# Redesigning a minibinder against an EfeO-type cupredoxin-like domain

The binder covers a mixed surface on its target: strands rich in charged side chains, bordered by loops that add greasy and aromatic ones. The target is an EfeO-type cupredoxin-like domain-containing protein from Pseudoalteromonas, and the binder is an 80-residue minibinder.

Target sequence: MYFCMLFGMFTSVKAAATDSVTIVLKNHLFIPAQVEVPAGKKIRLIIDNQDDTAEEFDSFDLNREKVLFPKRKSIIYIGPLSVGEYRFFGEFSPNTAQGVVIVKEITDAAQ

Starting binder sequence: QFDVRAFKKRFAQVFAASSLPTKVILHEQLLAVAASKSGVTARRLYRLAEMLAPRIEYEAAGGGGDEDEVADIPRGDDQQ

Predicted complex (target, then binder):
């Protein structure tokens, strides 16, 4: 049960089926800087701002912007998206707070 | 010269640290500052005000947990 490095979910074997991904903002860095999501699905990006400072999530590729308040989680809905790379950045720390959403085909080859 | 990014950064920081009544006042002041500008600068300040307004509504309704469901706002230039 606990052998799988369960992250935040006690029944974690189904965590990937929630269509959510969490990104931490710490020291003006998005962690991880690259996240993979399935094509054709609506996804919840959960940004956990662990810094004491506000940030602004910005993305031309995702057509989204949102203020990320200090020490709070924010939810940004994206998709459904086609396969591709979708860059985002922190407007207040653009030289460090950078990331990309990598959208890939679902592994079911019938897609 | 007016540095809109530096202004937005500092404004957002002060706003985040403020009580709800002060947030309301700050939001009104931001709109006044935006109205005193023109062009891209004014548009960027109005966008910040638009991003912050849902936070005021969320807090007025008693929101405040770790998971924040304040609504997303599409980019202004990319609205269809």
């Amino acid at each position: 049960m606990y052998f799988c490095m369960l992250f935040g979910m006690f029944t974690s074997v189904k965590a990937a089926a929630t269509d959510s991904v969490t990104i931490v903002l710490k020291n003006h860095l998005f962690i991880p800087a690259q996240v993979e999501v399935p094509a054709g699905k609506k996804i919840r990006l959960i940004i956990d701002n662990q810094d004491d400072t506000a940030e602004e999530f910005d993305s031309f590729d995702l057509n989204r912007e949102k203020v990320l308040f200090p020490k709070r989680k924010s939810i940004i809905y994206i998709g459904p998206l086609s396969v591709g790379e979708y860059r985002f950045f922190g407007e207040f720390s653009p030289n460090t707070a950078q990331g990309v959403v990598i959208v890939k085909e679902i592994t079911d080859a019938a897609q | 010269q007016f540095d809109v990014r530096a202004f937005k950064k500092r404004f957002a920081q002060v706003f985040a640290a403020s009580s709800l009544p002060t947030k309301v006042i700050l939001h009104e002041q931001l709109l006044a500052v935006a109205a005193s500008k023109s062009g891209v600068t004014a548009r960027r300040l109005y966008r910040l005000a638009e991003m912050l307004a849902p936070r005021i509504e969320y807090e007025a309704a008693g929101g405040g947990g770790d998971e924040d469901e304040v609504a997303d706002i599409p980019r202004g230039d990319d609205q269809q």

In the starting model, helix 1 and helix 3 of the binder lay over the target's Phe69, Pro70 and Phe92, with Val67 beside them. Around this greasy patch, the binder's Arg5, Lys8 and Arg44 paired with the target's Glu91, and its Arg47 with Glu65. The binder's C-terminal loop ran beside target strand residues 63 to 76, held largely by backbone hydrogen bonds.

Every structure and outcome here was computed, not measured, so experiments might tell a different story. Each design was compared with the template, meaning the best design up to that point.

## 1. L48E + Y58T

Both substitutions fell in helix 3. Leu48 lightly touched the target's Val67, and Tyr58 had no lasting target contact. With L48E + Y58T applied, binding to the target was presumably much reduced, and the template stayed unchanged. The model no longer placed either new side chain with confidence. Putting a charge beside greasy Val67 may have hurt, but the two substitutions were not separated.

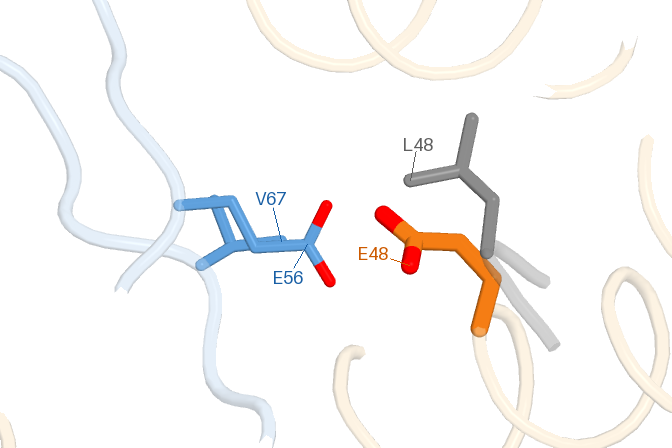
Close-up of L48E, with the old side chain in gray, the new one in orange and target residues Glu56 and Val67 in blue. Here and below, any dashes link polar atoms that lie close in one sampled model; the text counts only contacts that most of the models share.

## 2. P74S

Pro74, in the C-terminal loop, only grazed the target's Asn63. The P74S variant was predicted to associate about as readily as the template, which was kept. Ser74 brushed Arg64 instead, and the neighboring Arg75 lost its backbone hydrogen bond to Asn63. The original contact was probably too slight for its loss to matter.

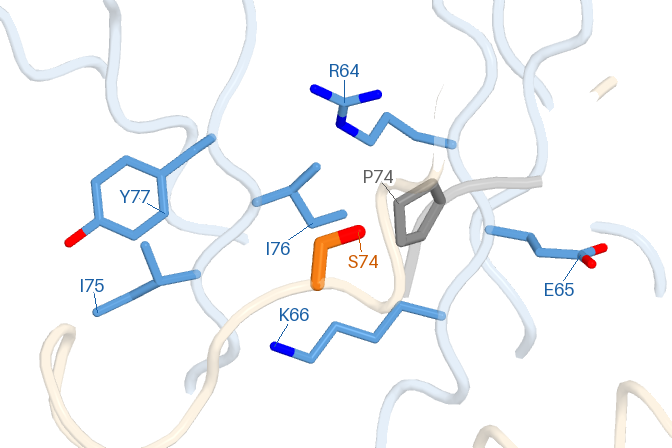
Close-up of P74S, with the old binder laid onto the new pose, near target residues Arg64, Glu65, Lys66, Ile75, Ile76 and Tyr77.

## 3. K9L + G65W

Lys9, in helix 1, lay against the target's Phe92. Gly65, in the loop, made a backbone hydrogen bond to Arg72. Modeling suggested that, upon K9L + G65W, the binder roughly retained its affinity for the target; the template stayed. Leu9 covered both Ala54 and Phe92, and Gln13 also reached Ala54. In exchange, Trp65 only skimmed Arg72, Ala12 left Phe92, and Asp72 lost its salt bridge with Lys66. These gains and losses may have offset each other.

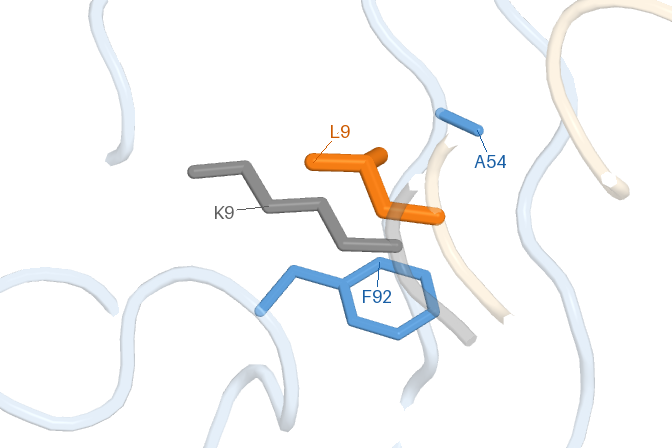
Close-up of K9L beside target residues Ala54 and Phe92.

## 4. A12Y + P74S

Ala12, in helix 1, sat against the target's Phe92, while Pro74 grazed Asn63. With A12Y + P74S applied, binding was presumably far weaker, and the template was retained. Tyr12 did reach Ala54, Glu56, Val67 and Phe92, with a hydrogen bond to Glu56. Yet in helix 3, Arg47 lost its packing against Glu65, Met51 left Lys66 and Leu52 left Val67. Since P74S alone had changed little, tyrosine's bulk is the likelier cause.

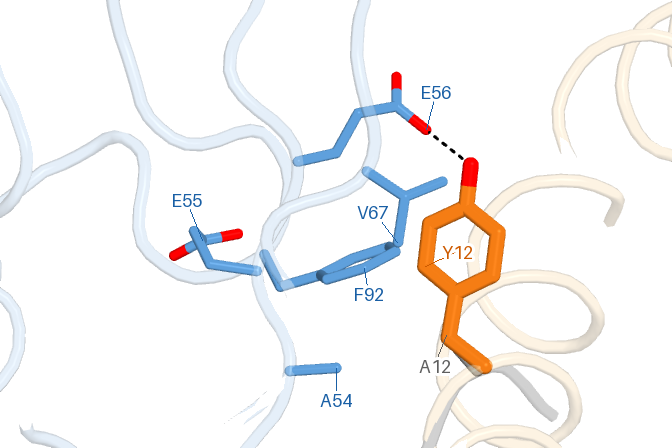
Close-up of A12Y among target residues Ala54, Glu55, Glu56, Val67 and Phe92.

## 5. K9W + A16Y

Both positions were in helix 1: Lys9 lay on the target's Phe92, and Ala16 on Phe69 and Pro70. The K9W + A16Y variant was predicted to associate far less readily than the template, which remained in place. Neither aromatic side chain was placed confidently. Two large rings may have been too much for this closely packed face, though their effects cannot be divided.

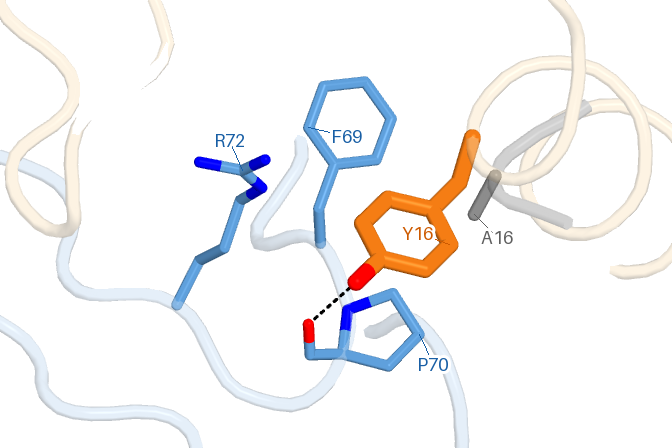
Close-up of A16Y near target residues Phe69, Pro70 and Arg72.

## 6. A12V + D72Y

Ala12 again started against the target's Phe92. Asp72, in the loop, paired with Lys66, touched Ile76, and used its side chain to hydrogen-bond the backbone of Tyr77. Modeling suggested that, upon A12V + D72Y, the binder gained affinity for the target, so both substitutions entered the template. Val12 now met Ala54, Val67 and Phe92. Tyr72 gave up the salt bridge and hydrogen bond but lay across Arg64, Lys66, Ile76 and Tyr77. Added greasy contact may explain the gain, without showing which substitution supplied it.

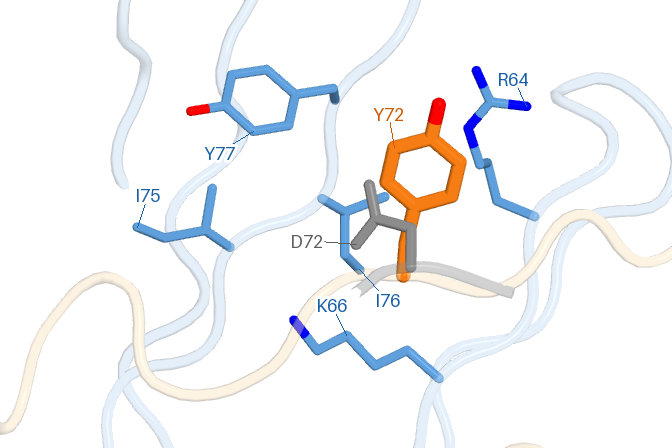
Close-up of D72Y among target residues Arg64, Lys66, Ile75, Ile76 and Tyr77.

## 7. Q13Y + A71M

The side chain of Gln13, in helix 1, hydrogen-bonded the backbone of the target's Asp52 and Ala54. Ala71, in the loop, lightly touched Lys66. With Q13Y + A71M applied, binding was presumably reduced, and the template stayed. Tyr13 found no steady contact, Met71 still only brushed Lys66, and Tyr72 came away from Ile76. Losing the polar link at position 13 is a plausible reason.

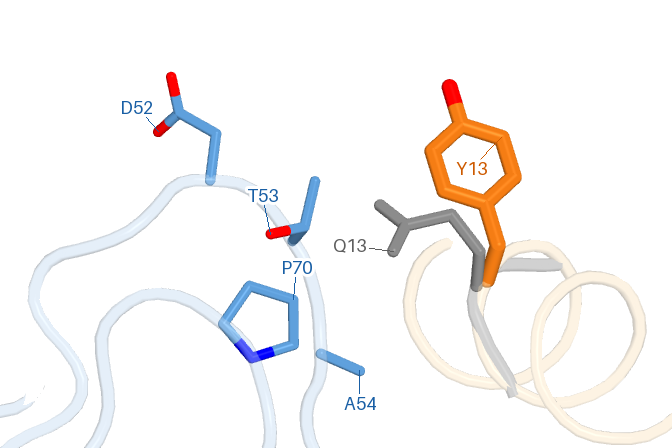
Close-up of Q13Y near target residues Asp52, Thr53, Ala54 and Pro70.

## 8. L52F + E69D

Leu52, in helix 3, rested on the target's Val67 and Phe69, whereas Glu69, in the loop, had no steady contact. The L52F + E69D variant was predicted to associate less readily than the template, which was kept. Phe52 lost both of leucine's contacts, and Met51 left Glu56. Asp69 merely grazed Lys66 and Ile75. The larger ring may not have fitted leucine's place, but E69D was not tested apart.

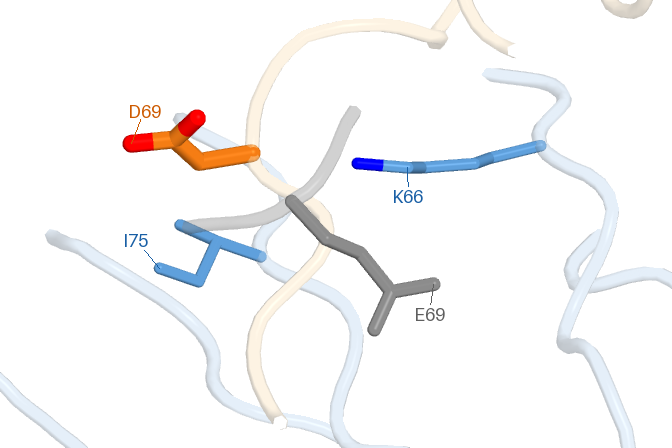
Close-up of E69D, with the old binder laid onto the new pose, near target residues Lys66 and Ile75.

## 9. Q13N + Y72A

Gln13 still hydrogen-bonded the backbone of the target's Asp52 and Ala54, and Tyr72 covered Arg64, Lys66, Ile76 and Tyr77. Modeling suggested that, upon Q13N + Y72A, the binder gained affinity for the target, and both substitutions were carried forward. Asn13 kept the link to Ala54 only, and Ala72 kept Arg64 and Lys66. Elsewhere, Arg5 reached Pro94, Asp68 reached Arg72, and Ile73 settled on Glu65. The smaller side chains may have let their neighbors sit closer, though neither substitution can be credited alone.

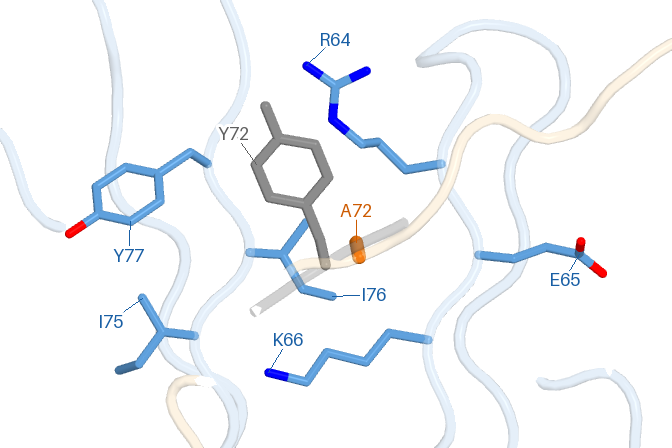
Close-up of Y72A among target residues Arg64, Glu65, Lys66, Ile75, Ile76 and Tyr77.

## 10. A53K

Ala53, in helix 3, had no steady contact with the target. With A53K applied, binding was presumably maintained at about the same level, and the template did not change. Lys53 made no steady contact either, although the binder's Asn13 now touched the target's Thr53. The position probably lies too far from the interface to matter much.

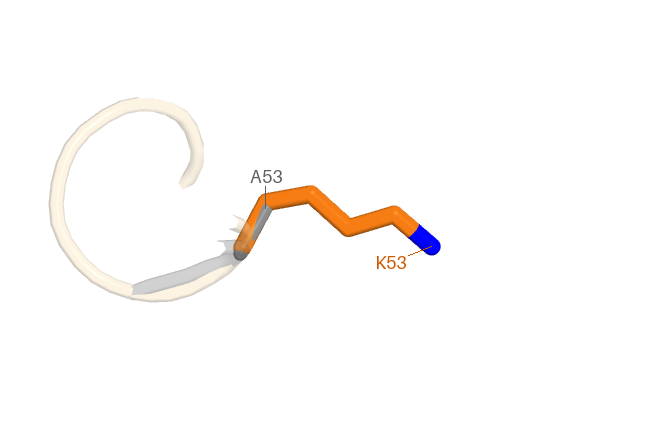
Close-up of A53K, where no target residue is close enough to be drawn.

## 11. K9R

Lys9 lay against the target's Phe92. The K9R variant was predicted to associate about as readily as the template, which was retained. Arg9 covered the same phenylalanine, as might be expected when one long, positively charged side chain replaces another.

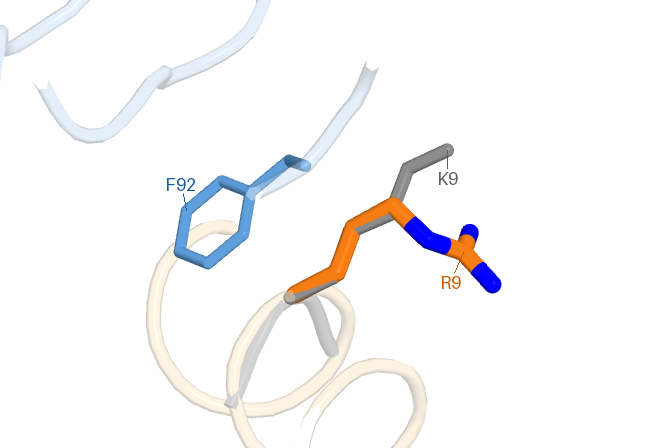
Close-up of K9R beside target residue Phe92.

## 12. V12I + A72R

Val12 sat on the target's Phe92, and Ala72 on Arg64 and Lys66. Modeling suggested that, upon V12I + A72R, the binder lost affinity for the target, so the template stayed. Ile12 touched Ala54, Val67, Phe69 and Phe92, but the binder's Arg72 held nothing steadily. The whole pose shifted: Arg5 traded Pro94 for Phe92, Met51 left Glu56, and Asp66 exchanged its backbone hydrogen bond with Lys73 for a salt bridge with the target's own Arg72. Repulsion between the new arginine and the positive Arg64 and Lys66 may have contributed.

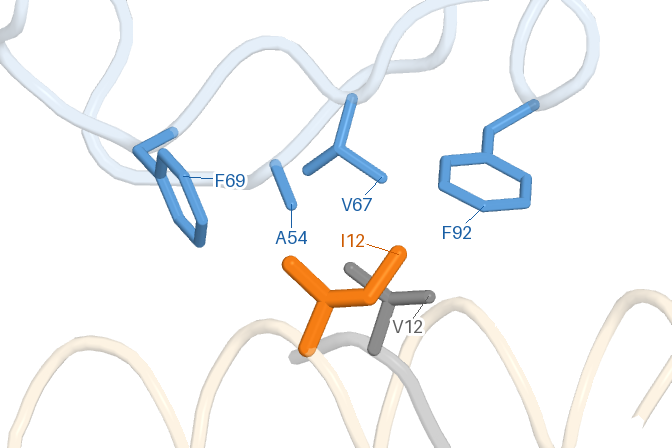
Close-up of V12I among target residues Ala54, Val67, Phe69 and Phe92.

## 13. A16P

Ala16, in helix 1, lay on the target's Phe69 and Pro70. With A16P applied, binding was presumably reduced, and the template was kept. Pro16 held on to Phe69 but not Pro70. Asp68 and Glu69 gained salt bridges with the target's Lys66 and Arg44, and Asn13 touched Ala54, while Arg5 lost its packing against Glu91 and Pro94, and Leu52 left Val67. Proline generally suits the middle of a helix poorly, which may outweigh those gains.

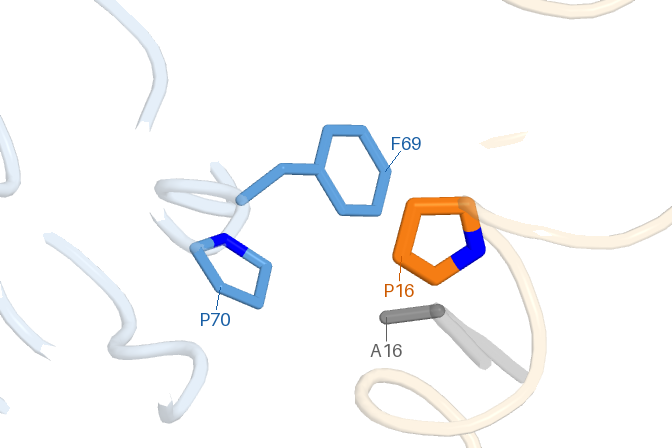
Close-up of A16P beside target residues Phe69 and Pro70.

## 14. R47Y

Arg47, in helix 3, both lay against the target's Glu65 and formed a salt bridge with it. The R47Y variant was predicted to associate far less readily than the template, which remained. Tyr47 had no steady contact, and packing was also lost between Arg5 and Pro94, Ile73 and Glu65, and Arg75 and Asp58. An uncharged tyrosine cannot replace the salt bridge, a likely part of the loss.

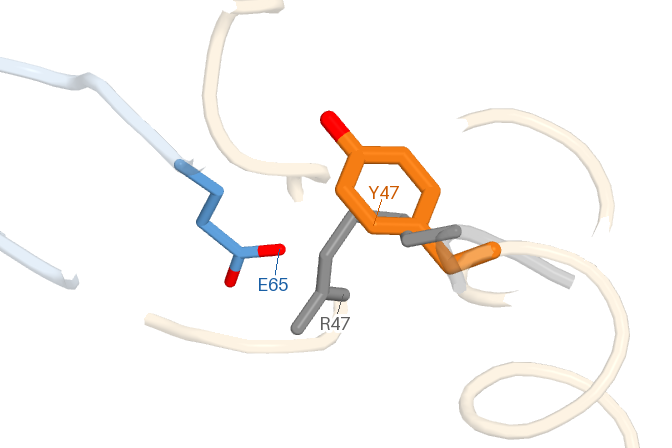
Close-up of R47Y near target residue Glu65.

## 15. V12Y + A16S

Val12 sat on the target's Phe92, and Ala16 on Phe69 and Pro70. Modeling suggested that, upon V12Y + A16S, the binder lost much of its affinity for the target, and the template stayed. Tyr12 touched Ala54, Glu56, Val67 and Phe92 and hydrogen-bonded Glu56, while Ser16 kept only Phe69. Arg5 moved from Pro94 to Phe92, Met51 left Glu56, and Leu52 left Val67. Tyrosine's size again looks a likely problem, though A16S may have added to it.

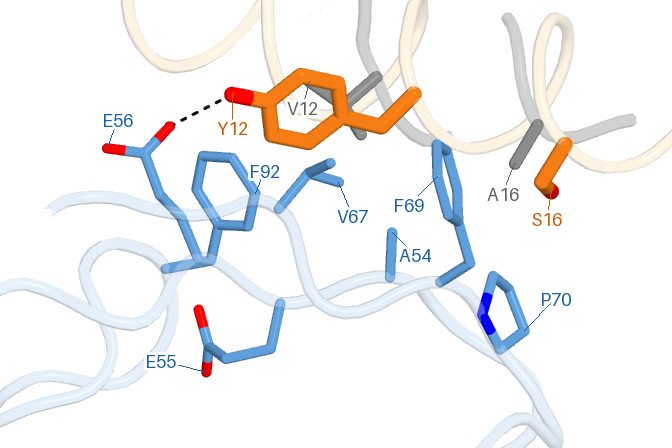
Close-up of V12Y + A16S among target residues Ala54, Glu55, Glu56, Val67, Phe69, Pro70 and Phe92.

## 16. R75W + Q79W

Arg75, in the loop, formed a salt bridge with the target's Asp58, made a backbone hydrogen bond to Asn63, and touched Ser59, Phe60, Arg64 and Glu65. Gln79 had no steady contact. With R75W + Q79W applied, binding was presumably reduced, and the template was retained. Trp75 lay on Lys66 and Trp79 on Tyr77. Arg5 lost Pro94, Asp66 its backbone hydrogen bond with Lys73, and Glu67 its salt bridge with the target's Arg44. The missing charge at position 75 may explain part of this.

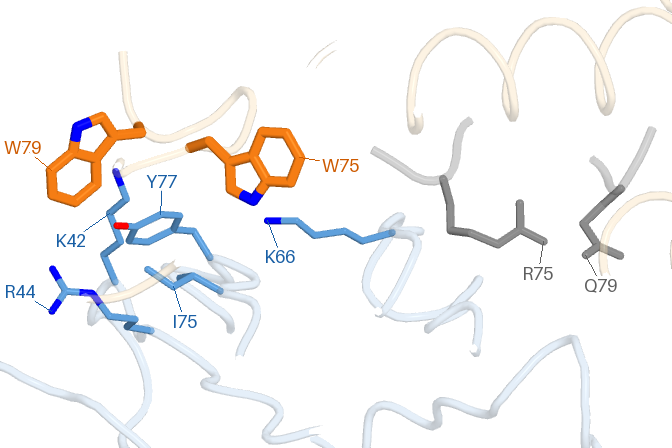
Close-up of R75W + Q79W, with the old binder laid onto the new pose, near target residues Lys42, Arg44, Lys66, Ile75 and Tyr77.

## 17. E69P

Glu69, in the loop, only grazed the target's Lys66 and Ile75. The E69P variant was predicted to associate more readily than the template, so Pro69 was carried forward. Pro69 made the same light contacts. Meanwhile Leu52 left Val67, and Glu67 lost both its salt bridge with the target's Arg44 and its packing on Lys73. The contacts do not explain the gain.

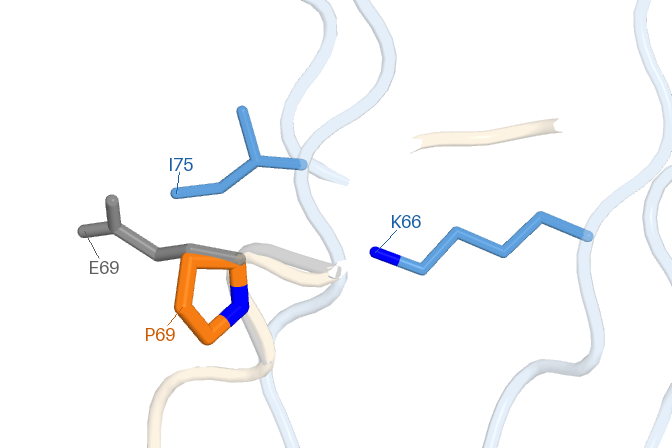
Close-up of E69P beside target residues Lys66 and Ile75.

## 18. R47L + D68H

Arg47 paired with the target's Glu65. Asp68, in the loop, made backbone hydrogen bonds to Lys66, Lys73 and Ile75. Modeling suggested that, upon R47L + D68H, the binder lost much of its affinity for the target, leaving the template in place. Leu47 touched Glu65 without a salt bridge, and His68 merely brushed Lys73. Lys9 gained a hydrogen bond to the backbone of Phe92, and Leu52 returned to Val67, but Arg5 left Pro94, Ala16 left Phe69, and Asp66 lost its salt bridge with Lys73. Loss of charge at position 47 is a reasonable suspect; the share of D68H is unknown.

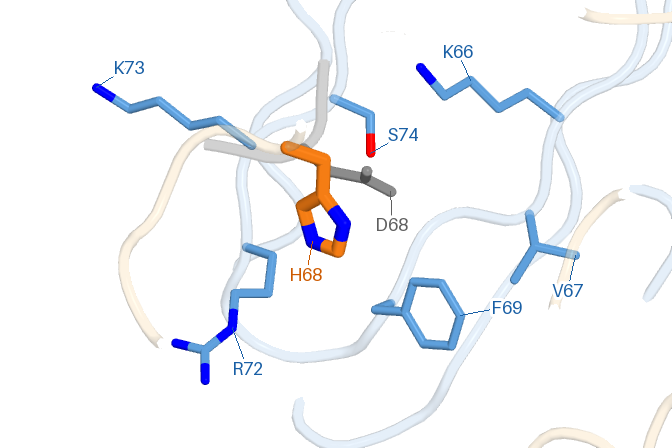
Close-up of D68H among target residues Lys66, Val67, Phe69, Arg72, Lys73 and Ser74.

## 19. E67K + R75Q

Glu67, in the loop, grazed the target's Lys73 and Ile75. Arg75 paired with Asp58, made a backbone hydrogen bond to Asn63, and touched Phe60 and Glu65. With E67K + R75Q applied, binding was presumably reduced, and the template stayed. Lys67 brushed the target's Arg72, and Gln75 only Tyr77. Leu52 regained Val67, but Val12 lost it, and Asp68 lost its backbone hydrogen bond with Ile75. Neutral glutamine cannot form arginine's salt bridge, a possible cause, though E67K was not isolated.

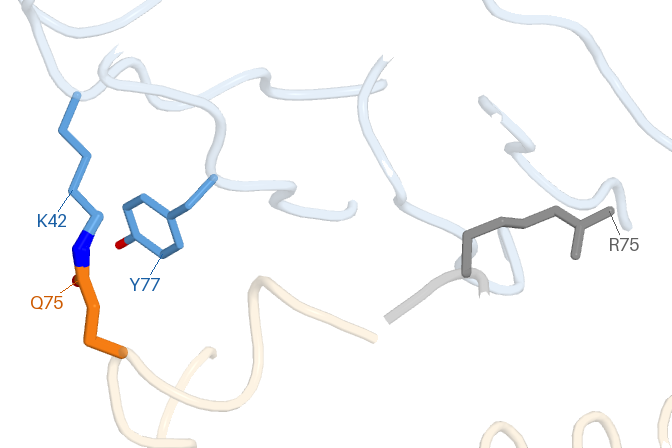
Close-up of R75Q, with the old binder laid onto the new pose, near target residues Lys42 and Tyr77.

## The final binder

The best design overall was the one reached with E69P. Relative to the start it carried A12V + Q13N + E69P + D72A, and it was predicted to bind far better.

Final binder sequence: QFDVRAFKKRFVNVFAASSLPTKVILHEQLLAVAASKSGVTARRLYRLAEMLAPRIEYEAAGGGGDEDPVAAIPRGDDQQ

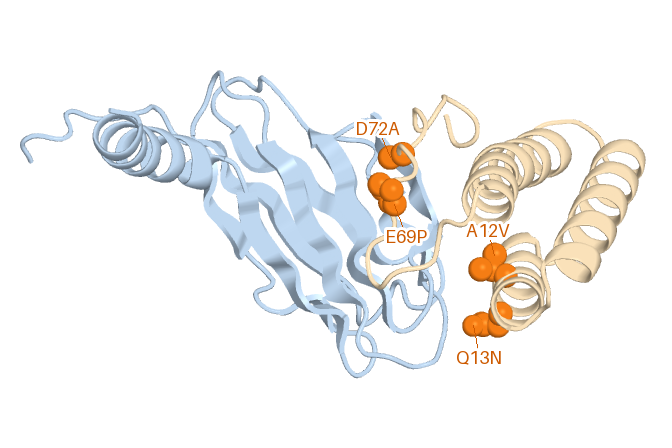
The whole final complex, with the target in pale blue, the binder in pale orange and the side chains that differ from the start as orange spheres.

## What this target wants from a binder

The predictions favored a compact, greasy helix face against the target's Ala54, Val67, Phe69, Pro70 and Phe92. At position 12, valine belonged to an improved pair, while tyrosine appeared in two designs with large predicted losses; isoleucine was tried only alongside A72R, so its own effect is open. Alanine looked best at position 16, where proline alone was unfavorable, and serine and tyrosine appeared only in losing pairs. Leucine seemed preferable to phenylalanine at position 52, with the doubt that comes from a paired test.

Charge mattered around that face. Arg47, opposite the target's Glu65, is the best supported case: tyrosine alone cost much predicted affinity, and leucine fared no better in a pair. Arg75, near Asp58, also seemed worth keeping, though both replacements were tested in pairs. Arg5, Lys8 and Arg44 met the acidic Glu91 throughout the modeled template, but were never varied.

A small polar side chain suited position 13, where asparagine kept a hydrogen bond to the backbone of Ala54. In the loop, Ala72 was part of an improved pair, while arginine there faced the target's positive Arg64 and Lys66 in a losing one. Pro69 helped on its own, for reasons the contacts do not show. Position 9 accepted arginine, and leucine in a pair, while positions 53 and 74 tolerated the single changes tried. Overall, the predictions advise against bulky rings in the helix 1 face, against losing the arginine at position 47, and against adding positive charge beside Arg64 and Lys66.